The target was Endonuclease III from Pseudomonadota.

Target sequence: MLEQHNGEVPEDRAALEALPGVGRKTANVVLNTAFGWPTIAVDTHIFRVCNRTQFAPGKNVEQVEEKLLKVVPAEFKVDCHHWLILHGRYTCIARKPRCGSCIIEDLCEYKEKVDI

Starting minibinder sequence: GRSPEEVMERMARRMSGPARRVFEKALRIARERGGSGEEFMRILAELIEEEVEEEEEVMELEMALFYFYLHLNR

All structures and changes in binding were predicted by computation, and none was confirmed by measurement.

The first mutant of the binder combined Met8Ala, Phe66Ile and Asn73His. Met8 in helix 1 had no steady target contact, while in helix 4 Phe66 sat among the target's Val72, Phe76, Cys80, Trp83 and Leu84, and Asn73 touched its Val71. Predicted affinity was severely compromised, and the starting design remained the baseline. No reliable bound arrangement emerged. Shorter, branched isoleucine may have filled the hydrophobic pocket poorly, though its effect was not isolated.

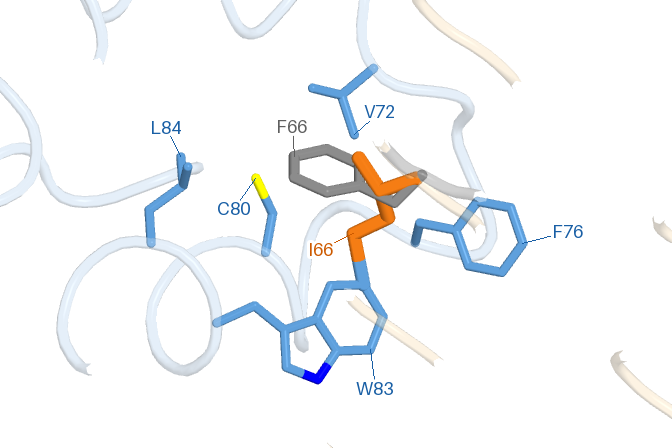
Phe66Ile among target Val72, Phe76, Cys80, Trp83 and Leu84, with the old side chain gray, the new one orange and target residues blue. Dashes in these pictures mark polar contacts in a single prediction; the discussion ignores those that don't recur across predictions.

Arg10Tyr and Arg14Leu replaced helix 1 arginines that had formed, respectively, a salt bridge with target Asp106 and a hydrogen bond to the backbone of target Cys102. When they were introduced, the modelled complex was far weaker. The binder shifted, with Tyr10 taking over the backbone bond and Leu14 touching target Ser101 and Ile103. Losing positive charge beside an acidic patch probably contributed.

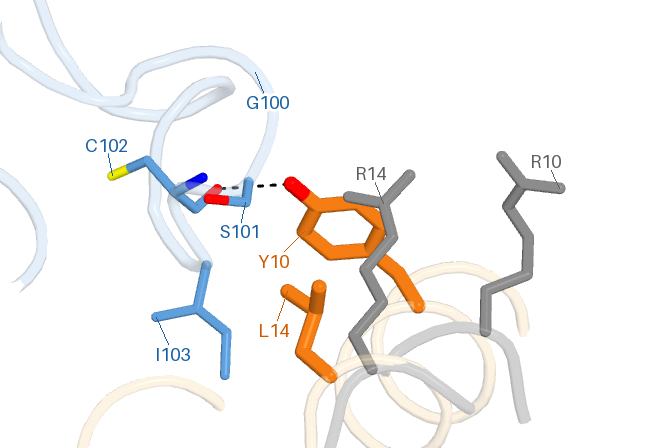
Arg10Tyr and Arg14Leu near target Ser101, Cys102 and Ile103, with the old binder overlaid on the new pose.

Arg2Asp reversed a charge paired with target Asp106, and Phe66His changed the ring lying between target Phe76 and Trp83. The computed expectation was that the pair greatly weakened binding. The binder could not be placed with confidence, so charge repulsion and the cost of burying a polar ring remained only plausible explanations.

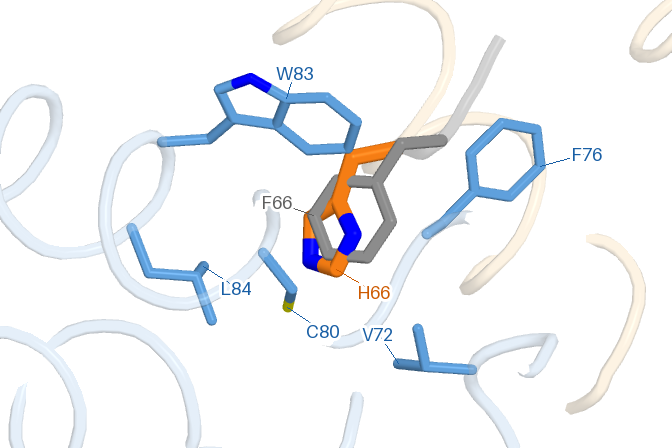
Phe66His among target Val72, Phe76, Cys80, Trp83 and Leu84.

Arg2Ile altered the same salt-bridging arginine, while Leu70Met changed a residue resting against target Phe55 and Val71. What happened to predicted binding was that it went down. Met70 additionally reached target Val72, but Ile2 made no lasting contact, suggesting that extra packing did not repay the lost salt bridge.

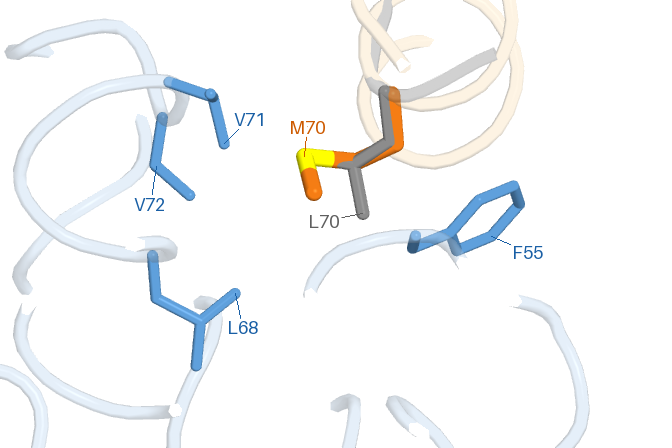
Leu70Met beside target Phe55, Leu68, Val71 and Val72.

Glu62Lys and Phe66Met came next. Glu62 had touched target Trp83 close to the like-charged Asp79, and Phe66 had occupied the hydrophobic pocket. According to the prediction, this mutant bound better than the baseline, which it replaced. Lys62 still met target Trp83, and Met66 touched target Phe76, Cys80 and Trp83. Relief of charge repulsion may have helped, with flexible methionine keeping the pocket nonpolar.

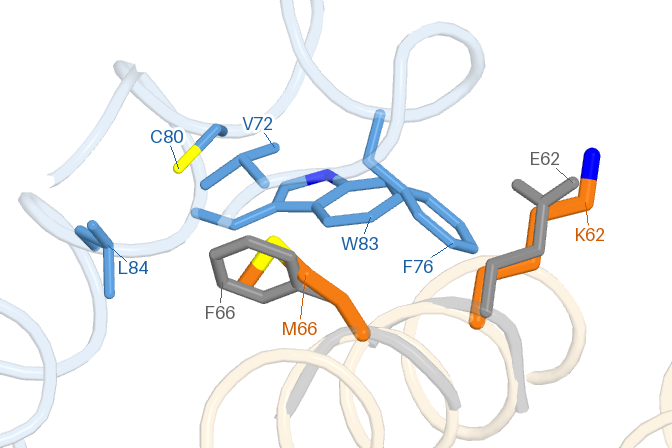
Phe66Met and Glu62Lys near target Phe76, Cys80 and Trp83.

Val7Ile enlarged a helix 1 residue touching target Asp106, and Met66Arg replaced the new pocket methionine. The thing to know about this pair was that it sharply weakened the modelled interaction. Ile7 gained target Leu107, while Arg66 left target Cys80 and Trp83 and bonded to the Val71 backbone. The pocket probably accommodated a charge poorly.

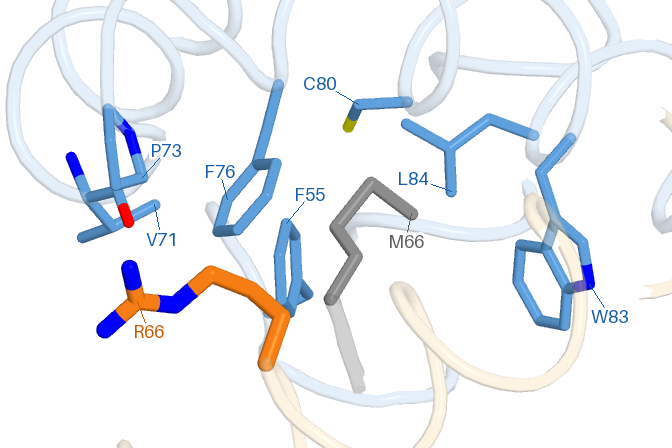
Met66Arg near target Phe55, Val71, Phe76 and Trp83.

Met63Phe, Tyr67Phe and Leu70His all lay in helix 4. Met63 had touched target Trp83, Tyr67 had hydrogen-bonded to target His87, and Leu70 had met target Phe55, Val71 and Val72. Predicted affinity was improved, and all three mutations entered the baseline. Phe63 spanned target Trp83, Leu84, His87, Ile103 and Ile104, Phe67 lay against target Thr53, Phe55, Leu84 and Ile104, and His70 retained target Phe55 and Val71. Broader nonpolar packing was a likely reason, though no single mutation could be credited.

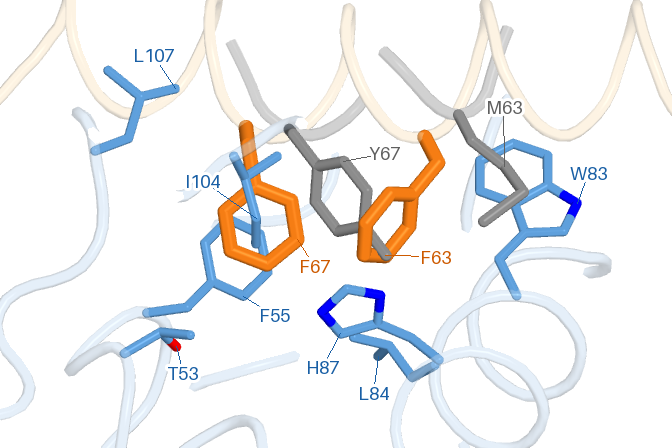
Tyr67Phe and Met63Phe against target Thr53, Phe55, Trp83, Leu84, His87 and Ile104.

Arg14Phe was paired with Lys62Met. Arg14 had engaged the target's Cys102 backbone and Glu105 carboxylate, and Lys62 had lain against its Phe76 and Trp83. With these mutations introduced, the computed complex was much weaker. Phe14 covered the target loop from Gly100 to Ile103 without either polar bond, and Met62 kept only target Trp83. Surface contact apparently could not substitute for arginine's polar interactions.

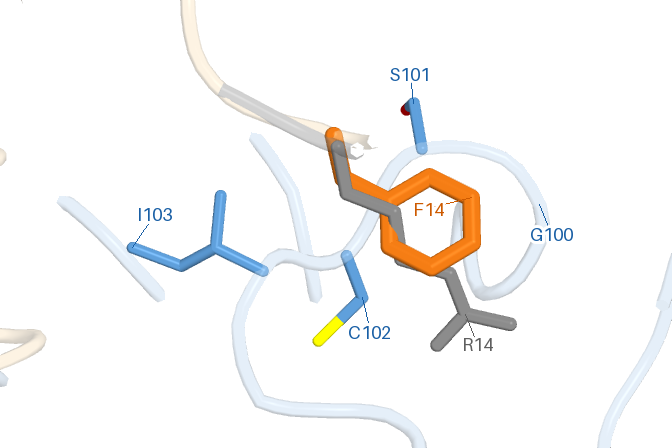
Arg14Phe beside target Gly100 to Ile103, with the old binder overlaid on the new pose.

Arg10His changed a residue salt-bridged to target Glu105 and Asp106, while Phe63Leu replaced the ring reaching from target Trp83 to Ile104. The expectation from modelling was weaker binding. His10 hydrogen-bonded to target Asp106 but formed no salt bridge, and Leu63 lost target Leu84 and Ile104. Either loss could have explained the decline.

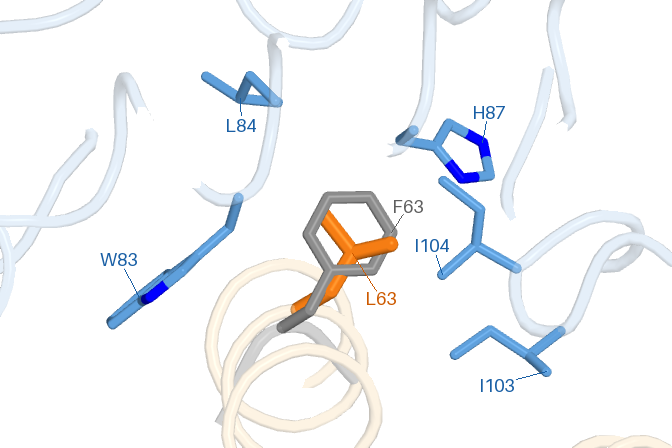
Phe63Leu among target Trp83, Leu84, His87, Ile103 and Ile104.

Phe68Met and His71Trp both lay near target Leu107, which Phe68 had only grazed and His71 had contacted. Predicted binding went up, and the pair was carried into the baseline. Met68 and Trp71 made much the same contacts as their predecessors, while Arg14 gained a bond to the target's Gly100 backbone. The larger indole may have covered the leucine better, but the contacts did not clearly explain the gain.

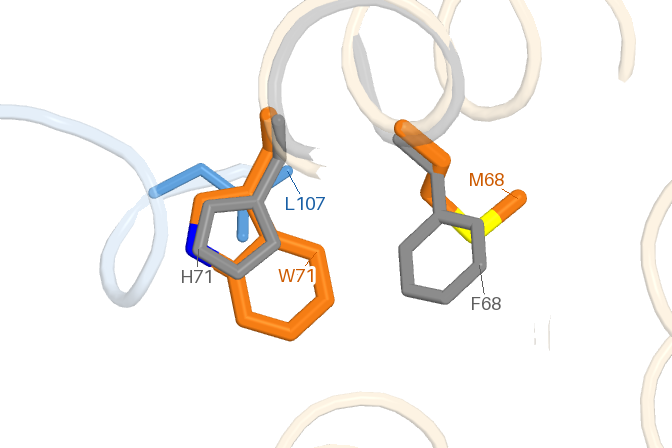
His71Trp and Phe68Met beside target Leu107.

Lys62Trp changed the residue against target Phe76 and Trp83, and Phe67Tyr added a hydroxyl to the ring beside target Thr53 and Leu84. According to the prediction, this mutant bound about as well as the baseline, which was retained. Trp62 kept the same partners, while Tyr67 hydrogen-bonded to target Thr53 but lost Leu84. Gains and losses may have cancelled.

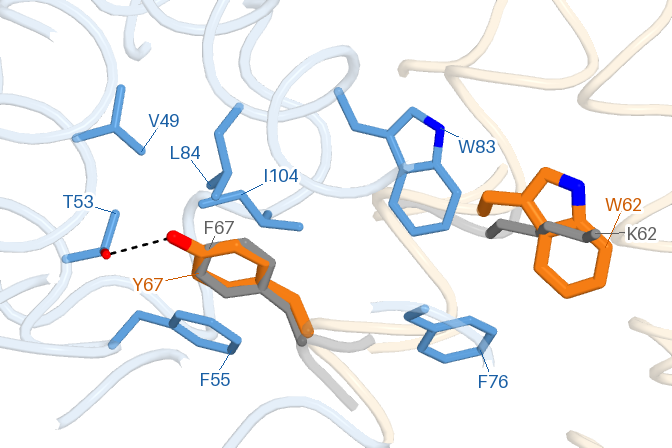
Phe67Tyr and Lys62Trp near target Thr53, Phe55, Phe76 and Trp83.

Val7Asn altered a neighbor of target Asp106, and Phe67Ile removed the ring touching target Thr53, Phe55, Leu84 and Ile104. The point to note was that the pair weakened the predicted interaction. Asn7 kept its partner, whereas Ile67 gained target Leu107 but lost Thr53 and Leu84. A branched side chain perhaps fitted this surface less well than a ring.

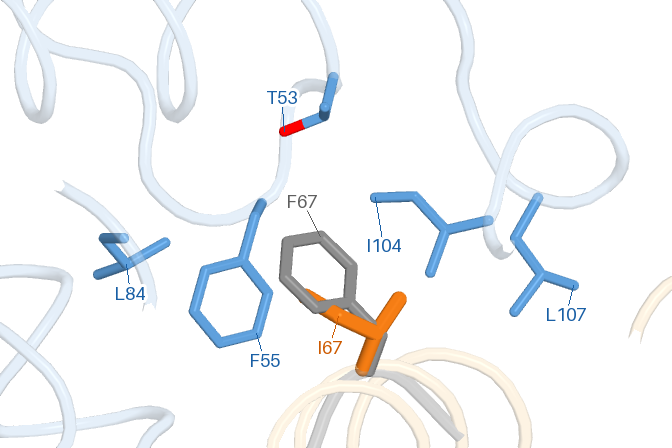
Phe67Ile among target Thr53, Phe55, Leu84, Ile104 and Leu107.

Met15Lys and Arg74Phe affected binder loop residues, of which the former had touched target Ile103 and the latter had paired with target Glu109. Computed affinity was badly compromised. Lys15 stayed against the isoleucine, but Phe74 found no stable partner. Arg10 also lost its bridge to target Glu105, and Arg14 its bond to target Cys102, so disruption of polar contacts was a likely cause.

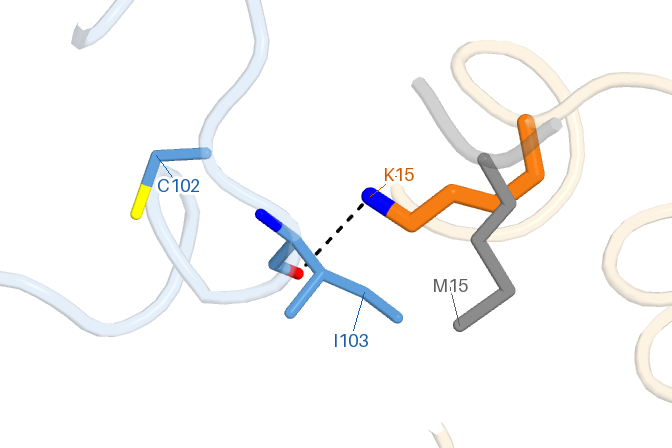
Met15Lys beside target Cys102 and Ile103, with the old binder overlaid on the new pose.

Lys62Arg and Phe63Glu changed adjacent residues that both rested on target Trp83. When they were introduced, the modelled complex was weaker. Arg62 gained a salt bridge to target Asp79 and a bond to the Glu75 backbone. Glu63 hydrogen-bonded to target His87 but gave up Leu84, Ile103 and Ile104. The new polar bonds seemingly did not offset the lost hydrophobic contact.

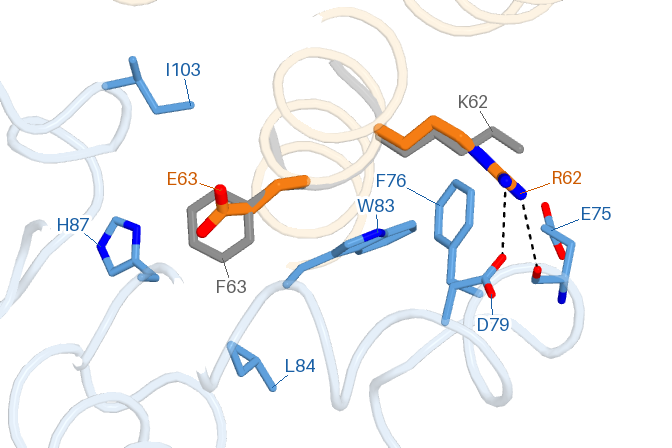
Phe63Glu and Lys62Arg near target Glu75, Asp79, Trp83 and His87.

Arg10Lys and Arg14His replaced arginines that both bridged to target Glu105, with Arg14 also bonding to the target backbone at Gly100 and Cys102. The pair was expected to weaken binding. Lys10 retained target Asp106 and His14 retained the bond to target Gly100, but neither reached Glu105. Arginine's length and multiple hydrogen-bond donors probably suited this site better.

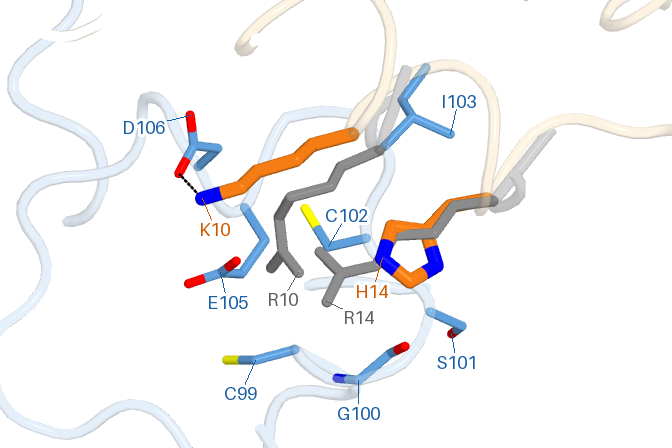
Arg14His and Arg10Lys near target Gly100, Cys102, Glu105 and Asp106.

Met59Leu changed a residue on target Trp83, and Met66Val shortened the pocket residue, which by then touched target Phe55, Val72, Phe76, Cys80, Trp83 and Leu84. What happened to computed binding was that it fell. Leu59 added target His82, while Val66 gained target Pro73 but lost Cys80 and Leu84. Valine was plausibly too short to fill the pocket.

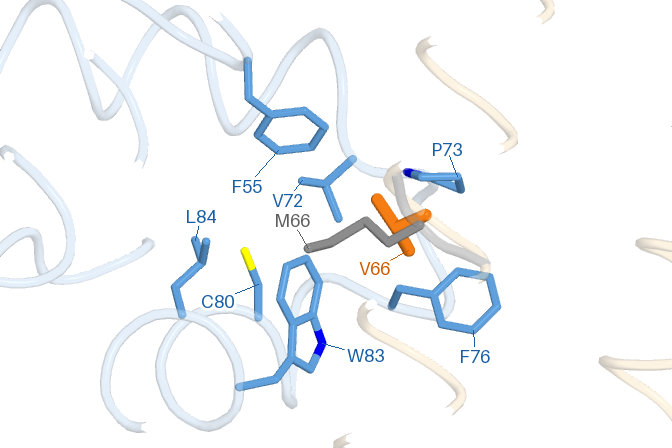
Met66Val among target Pro73, Phe76, Cys80, Trp83 and Leu84.

Phe63Met and Phe67Tyr restored the starting residues where both rings had touched target Leu84 and Ile104. According to the prediction, this mutant bound far worse than the baseline. Met63 gained target Cys80 but lost His87, Ile103 and Ile104, and Tyr67 again bonded to target Thr53. Because tyrosine had been tolerated alongside Lys62Trp, loss of the ring at position 63 was the likelier cause, though it was not tested alone.

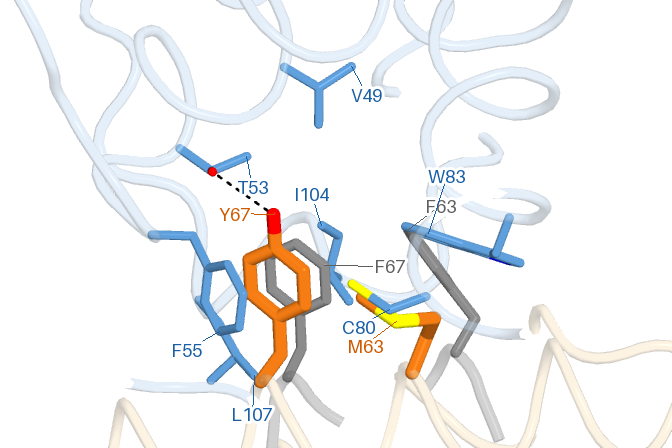
Phe67Tyr and Phe63Met near target Thr53, Phe55, Cys80, Trp83 and Ile104.

The best design carried Glu62Lys, Met63Phe, Phe66Met, Tyr67Phe, Phe68Met, Leu70His and His71Trp. It was predicted to bind far better than the starting design, through a confidently modelled interface.

Final sequence: GRSPEEVMERMARRMSGPARRVFEKALRIARERGGSGEEFMRILAELIEEEVEEEEEVMELKFALMFMYHWLNR

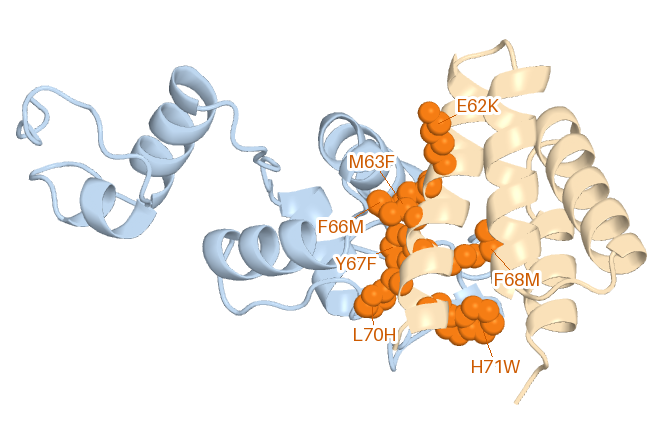
The final complex, with the target pale blue, the binder pale orange and the mutated side chains as orange spheres.

The predictions favored a hydrophobic face on binder helix 4, with phenylalanine at 63 spanning target Trp83 and Ile104, a long nonpolar methionine at 66 reaching target Cys80, and an aromatic ring at 67 against target Phe55. Tryptophan at 71 beside target Leu107 and a nonacidic residue at 62 near target Asp79 accompanied gains. Around this core, they favored arginines at binder positions 2, 10, 14 and 74, engaging the target's Glu105, Asp106, Glu109 and nearby loop backbone. Although mutations were always assessed in combination, the predictions consistently disfavored designs that removed those arginines, lost the rings at 63 or 67, or placed a short, branched, polar or charged side chain at 66.